The target was a lysozyme inhibitor LprI-like N-terminal domain-containing protein.

Target sequence: MLLPCRANAQTAPNYDALYSACVDEHGPINNAVVEVCSNRVSERAKLEITRHYQAIHARLSADHPEDAAKFEESQKAWLKYRNTHCGLAGAYVGSPMYGYCPMKLNADRAAELRELNGE

Starting minibinder sequence: MKTFEDFKNDPELKKKARELARREKSGEISFDEFVEEAKKLAKESGISYPDFFEILLYVSDEV

Modelled complex:
């Protein structure tokens, strides 16, 4: 059994579960439900990404400014990948992917930065 | 200096950032051009450099 205080600051959001709960809340799935739930979960994931990015960037800028520049480049490259890939997913898989694809990539990036931020 | 929270509460700044993202999505400008224009917009608006990437993250998957 995990201690409650250890889970406080280190409990990782389960974005797949948040999405599923949102869909269950909205009834039968359709393009509008996917859009609403993708946007809701993306908002949570983007806030987590931003929190970690700011903390990591501040720390690197103070201690290792050359690594801060590499970190900025890594985030820029990730944004380019997300936008390009999700544009293809929307065009070739289906229009709900314009929301669903960024939600999945935002959740994955949040987890990557969570680990890099030592959480 | 302005933060991402100030960006969220500034409809005209949001409109400008979204228009840049739309132009990139349509192919009118490249992704690199989008990043540079967004950086310039953030600087002109007094937004901190780390918050600049948050703005890019936020607006570029909305269009």
């Amino acid at each position: 059994m995990l201690l409650p205080c250890r889970a406080n600051a280190q409990t990782a959001p389960n974005y797949d579960a948040l999405y599923s709960a949102c869909v269950d809340e909205h009834g039968p799935i359709n393009n509008a439900v996917v859009e609403v739930c993708s946007n809701r979960v993306s908002e949570r994931a983007k806030l987590e990404i931003t929190r970690h990015y700011q903390a990591i960037h501040a720390r690197l800028s103070a201690d290792h400014p050359e690594d801060a520049a590499k970190f900025e480049e890594s985030q820029k490259a990730w944004l380019k990948y997300r936008n390009t890939h999700c544009g293809l997913a929307g065009a070739y898989v289906g229009s709900p992917m314009y929301g669903y694809c960024p939600m999945k990539l935002n959740a994955d990036r949040a987890a990557e930065l969570r680990e890099l931020n030592g959480e | 200096m302005k933060t991402f929270e100030d960006f969220k509460n500034d409809p005209e700044l949001k409109k400008k950032a979204r228009e840049l993202a739309r132009r990139e999505k349509s192919g009118e400008i490249s992704f690199d051009e989008f990043v540079e224009e967004a950086k310039k917009l953030a600087k002109e608006s007094g937004i901190s450099y780390p918050d600049f990437f948050e703005i890019l993250l936020y607006v570029s998957d909305e269009v």

All structures and binding outcomes here are predictions from computer models of the complex, not measurements.

## Candidate 1: Ala38→Leu

Ala38, in the binder's third helix, had no lasting contact with the target. With Ala38→Leu in place, the binder was predicted to far outperform the starting design, and this candidate became the baseline.

Leu38 made no steady contact either. Elsewhere, the binder's Phe53 traded target Lys76 for Trp78, while its Leu57 lost contact with target Ile49 and a backbone hydrogen bond to Arg82. The larger side chain may have improved the binder's internal packing, though the contacts alone did not explain the gain.

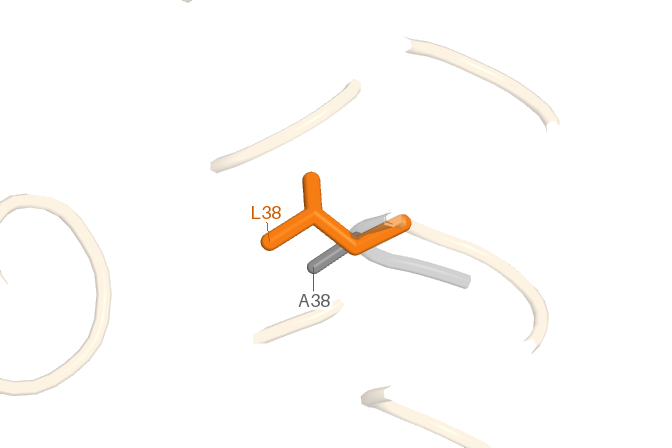
Ala38→Leu, with the old side chain in gray and the new in orange; target residues, blue in close-ups, are too distant to appear here. The close-ups each come from a single predicted structure, whose polar contacts are dashed; the description keeps to bonds found in a majority of the models.

## Candidate 2: Asp32→Ser

Asp32, also in the third helix, formed a salt bridge with the target's Lys76. For this binder, Asp32→Ser was roughly neutral for predicted binding, and the baseline stayed. Serine made no steady target contact, suggesting that the bridge was worth little, as is common when water competes for both charges.

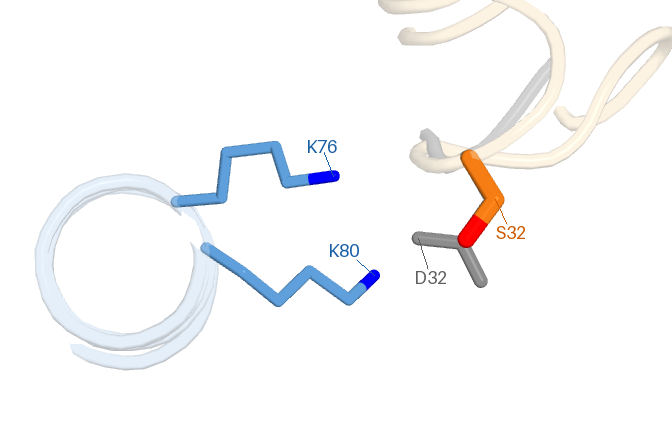
Asp32→Ser beside target Lys76 and Lys80.

## Candidate 3: Phe31→Val

The binder's neighboring Phe31 rested against target Leu79 and Lys80. Modeled binding of the Phe31→Val variant was far weaker than the baseline's. The binder could no longer be placed reliably on the target, perhaps because valine was too short to cover the nonpolar surface that the ring had reached.

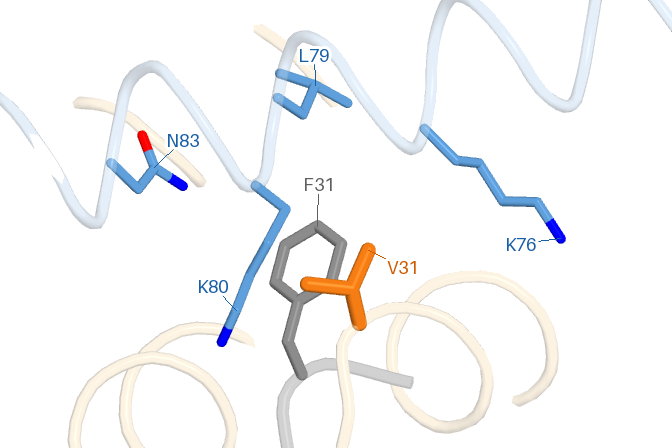
Phe31→Val with target Lys76, Leu79, Lys80 and Asn83.

## Candidate 4: Leu57→Lys

Leu57, in the binder's fourth helix, lay against the target's Lys46. When Leu57→Lys was evaluated, it badly hurt predicted binding. No dependable arrangement of the complex emerged. A plausible reason is that the mutation put a positive charge near target Lys46 and Arg82, in a spot better suited to a hydrocarbon side chain.

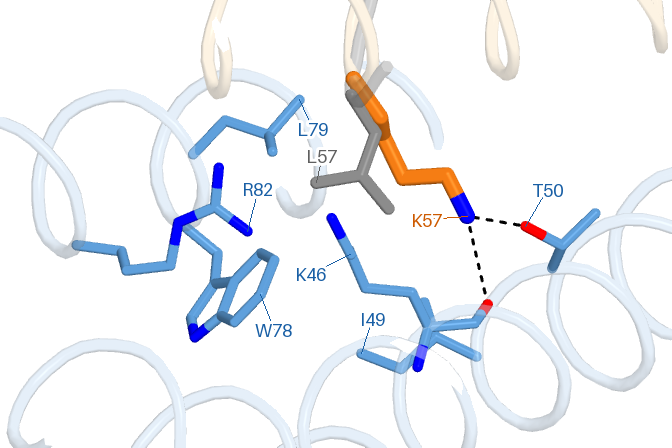
Leu57→Lys among target Lys46, Ile49, Trp78, Leu79 and Arg82.

## Candidate 5: Val35→Leu

Val35, in the binder's third helix, touched the target's Lys76. After Val35→Leu, computed affinity worsened sharply. Leucine still reached Lys76, but the binder's Phe53 lost its contact with target Trp78. The longer side chain may have crowded a close fit between the helices.

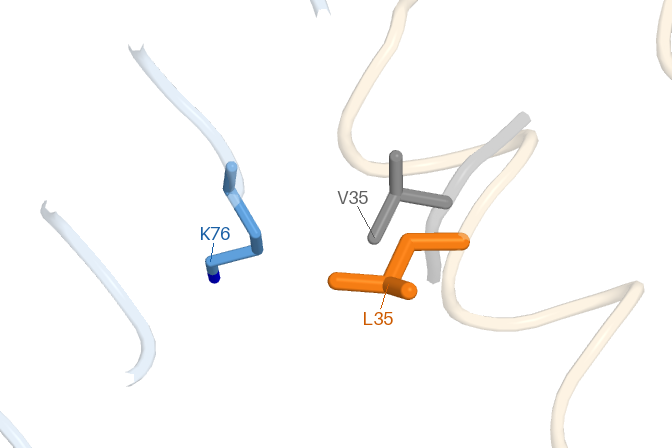
Val35→Leu next to target Lys76.

## Candidate 6: Phe53→Leu

From the binder's fourth helix, Phe53 contacted target Tyr53, Gln75, Trp78 and Leu79. In the models, Phe53→Leu appeared to compromise binding severely.

Leucine touched target Tyr53 and Glu72, and the whole binder shifted. Its Leu57 gained target Ile49 and Leu79, and its Ser60 hydrogen-bonded to Asn83, but its Val35 and Tyr49 parted from target Lys76 and His57, respectively. The aromatic ring had probably helped to seat the binder.

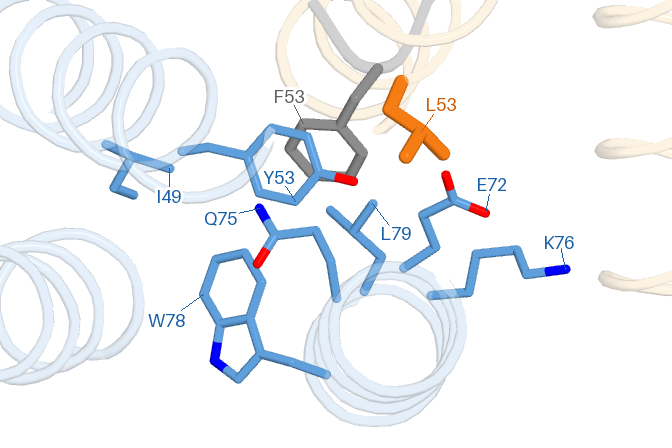
Phe53→Leu with target Tyr53, Glu72, Gln75, Trp78 and Leu79.

## Candidate 7: Phe53→Trp

This mutation replaced the same ring, which lay against target Tyr53, Gln75, Trp78 and Leu79. With Phe53→Trp in place, the binder outperformed the baseline in the predictions. The new baseline carried Ala38→Leu + Phe53→Trp.

Tryptophan kept target Tyr53 and Gln75 and exchanged Trp78 and Leu79 for Glu72 and Lys76. The binder's Leu57 also regained target Ile49, and its Asp61 settled against Lys46. The broader ring probably fitted better across the tyrosine and the carbon stems of the nearby polar side chains.

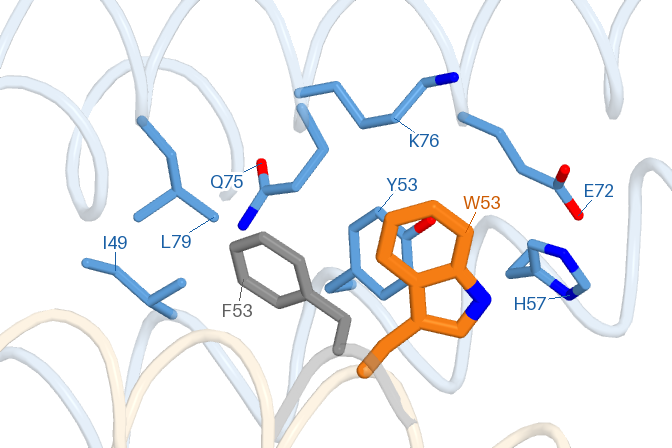
Phe53→Trp with target Tyr53, Glu72, Gln75, Lys76 and Leu79.

## Candidate 8: Val35→Ile

In the new baseline, the binder's Val35 still leaned on target Lys76. For this binder, Val35→Ile greatly hindered predicted binding. Isoleucine kept the same contact, so there was no clear explanation, although it shares with leucine an extra carbon that may have been hard to accommodate.

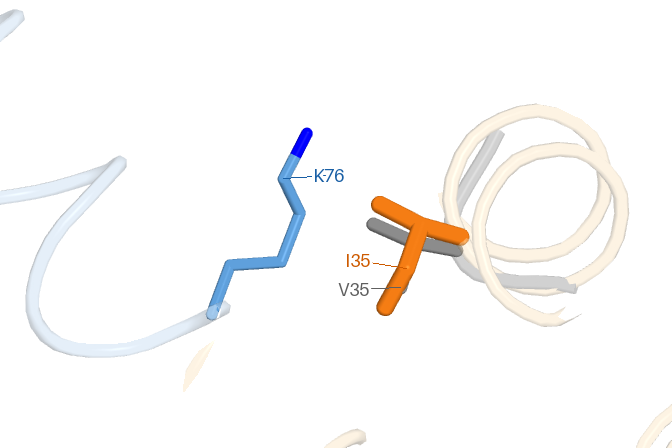
Val35→Ile next to target Lys76.

## Candidate 9: Asp51→Gln

Asp51, early in the binder's fourth helix, only grazed the target's Gln54. The Asp51→Gln variant was predicted to bind more weakly than the baseline.

Glutamine's contact with Gln54 was equally marginal. The binder's Ser60 picked up target Leu79, but its Trp53 lost Gln75 and its Leu57 lost Ile49. The cost may therefore have come from looser packing along the helix.

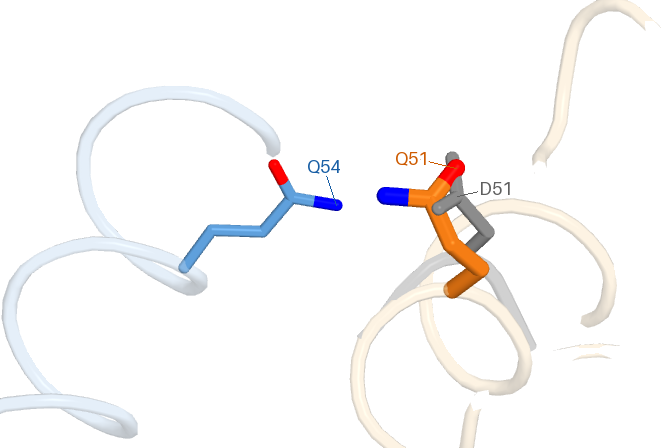
Asp51→Gln beside target Gln54.

## Candidate 10: Arg18→Lys

Arg18 sat in the binder's second helix, with no persistent target contact. On evaluation, Arg18→Lys helped predicted binding, and it joined Ala38→Leu + Phe53→Trp in the baseline.

Lysine preserved the positive charge and likewise made no steady contact. The binder's Ser60 gained target Leu79, but that had also happened with Asp51→Gln, so it was at best a partial explanation. An effect within the binder's own fold was possible.

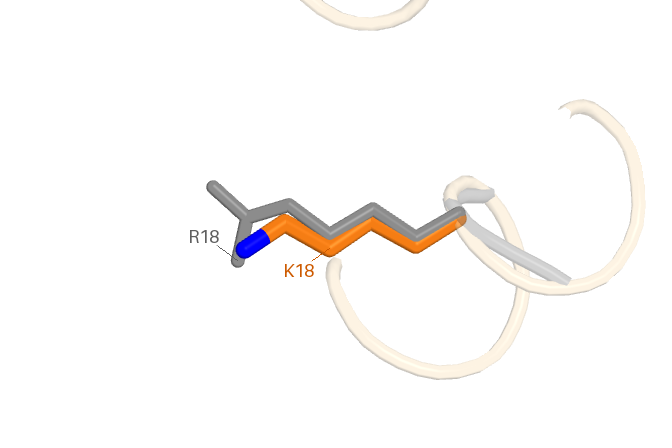
Arg18→Lys, with no target residue near enough to be drawn.

## Candidate 11: Trp53→Lys

The binder's Trp53 spanned target Tyr53, Glu72, Gln75 and Lys76. With Trp53→Lys, expected affinity fell steeply, and the models gave no trustworthy placement for the binder. Lysine could in principle pair with Glu72, but a thin, flexible chain was probably a poor substitute for the ring's broad surface.

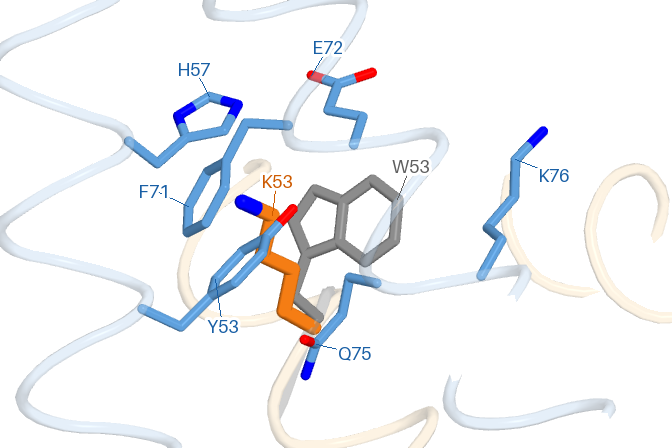
Trp53→Lys, laid onto the baseline's pose, with target Tyr53, Glu72, Gln75 and Lys76.

## Candidate 12: Leu57→Thr

By now, the binder's Leu57 nestled against target Lys46, Ile49 and Trp78. Leu57→Thr appeared to weaken modeled binding greatly.

Threonine merely brushed target Lys46, Leu79 and Arg82, and the binder's Ser60 lost Leu79. A salt bridge from binder Asp32 to target Lys76 and a hydrogen bond from binder Trp53 to target Tyr53 appeared, but did not compensate. Threonine was likely too small and polar for this patch.

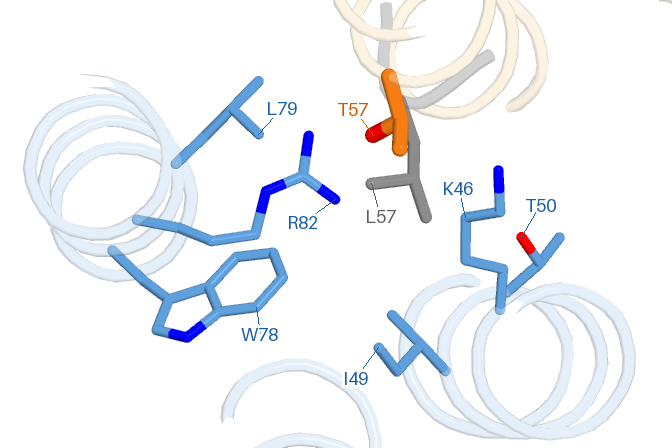
Leu57→Thr among target Lys46, Ile49, Trp78, Leu79 and Arg82.

## Candidate 13: Leu57→Phe

Here a ring replaced the same leucine, which touched target Lys46, Ile49 and Trp78. With Leu57→Phe in place, the binder was predicted to underperform the baseline.

Phenylalanine kept those partners and added Leu79. The binder's Glu54 gained a hydrogen bond to target Gln54 while its Pro50 lost one, and its Trp53 came away from target Lys76. The ring cost less than lysine or threonine had, probably because it was nonpolar, but its bulk may have displaced the helix.

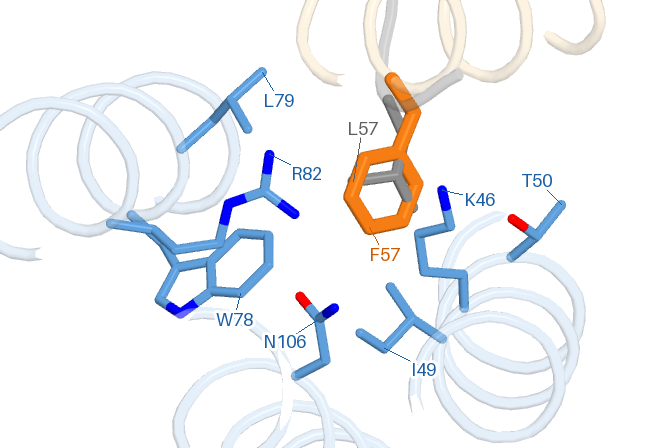
Leu57→Phe among target Lys46, Ile49, Trp78 and Leu79.

## Candidate 14: Pro50→Ser

Pro50, near the start of the binder's fourth helix, hydrogen-bonded through its backbone to target Gln54. For this binder, Pro50→Ser hindered computed binding. Serine preserved that bond, but the binder's Trp53 lost target Gln75. Proline's rigidity may have helped to position the turn of helix leading to the tryptophan.

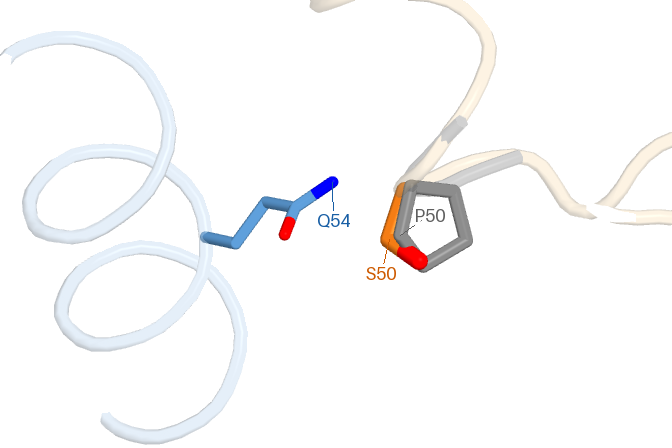
Pro50→Ser beside target Gln54.

## Candidate 15: Val35→Ile

Binder Val35, still against target Lys76, was changed to isoleucine again, now with Lys18 present. This variant's predicted binding was weaker than the baseline's. The Lys76 contact survived and offered no explanation, but the result agreed with the idea that this position had little spare room.

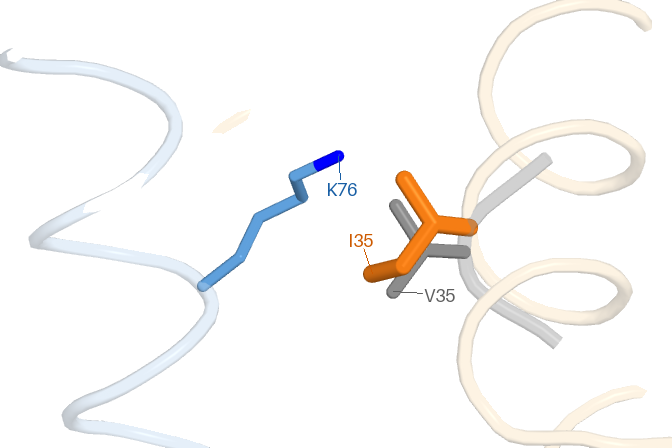
Val35→Ile with target Lys76.

## Candidate 16: Trp53→Phe

This mutation restored the binder's starting residue in place of Trp53, which contacted target Tyr53, Glu72, Gln75 and Lys76. When evaluated, Trp53→Phe hurt predicted binding.

Phenylalanine reached the same partners, but the binder's Leu57 lost target Ile49 and its Ser60 lost Leu79. The larger ring seemed to support packing farther along the helix as well as its own.

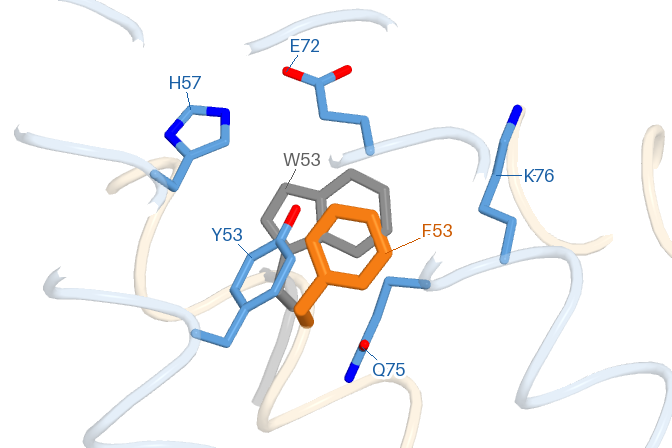
Trp53→Phe with target Tyr53, His57, Glu72, Gln75 and Lys76.

## The overall result

The best design was candidate 10, carrying Arg18→Lys + Ala38→Leu + Phe53→Trp. It ranked far above the starting design in predicted binding, and its interface was modeled with confidence.

Final sequence: MKTFEDFKNDPELKKKAKELARREKSGEISFDEFVEELKKLAKESGISYPDFWEILLYVSDEV

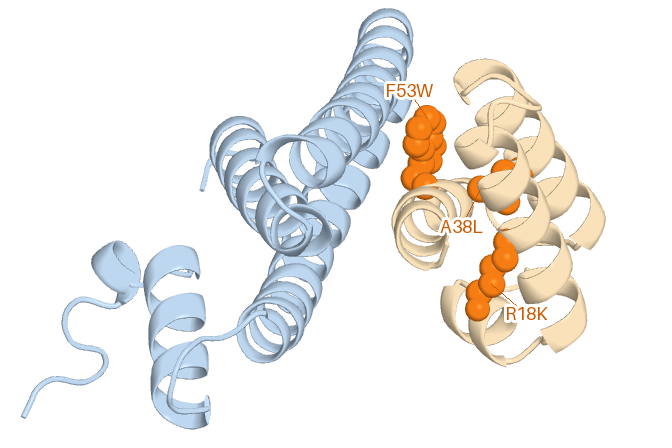
The final complex, with the target in pale blue, the binder in pale orange and the side chains of Lys18, Leu38 and Trp53 as orange spheres.

## What this target wants from a binder

The predictions favored close-fitting nonpolar side chains on the binder's third and fourth helices. Position 53 wanted a broad aromatic ring against target Tyr53, Glu72, Gln75 and Lys76: tryptophan beat phenylalanine, while leucine and lysine did very poorly. Position 57 preferred leucine against target Lys46, Ile49 and Trp78 over charged, smaller polar or bulkier replacements. On the third helix, the models favored the Phe31 ring over target Leu79 and Lys80, and compact Val35 against Lys76.

Polar contacts bordered this core. Binder Tyr49 hydrogen-bonded to target Glu72, and binder Asp61 formed salt bridges with Lys46 and Arg82, though no mutation tested either residue. Near target Gln54, the binder's Pro50 and Asp51 both beat their replacements, whereas its Asp32 salt bridge to Lys76 looked dispensable. Leu38 and Lys18 were favored without steadily touching the target, so positions behind the interface deserve attention too.

Above all, the predictions argued against putting lysine at binder positions 53 or 57, swapping the rings at 31 or 53 for smaller side chains, and adding bulk at 35 or 57.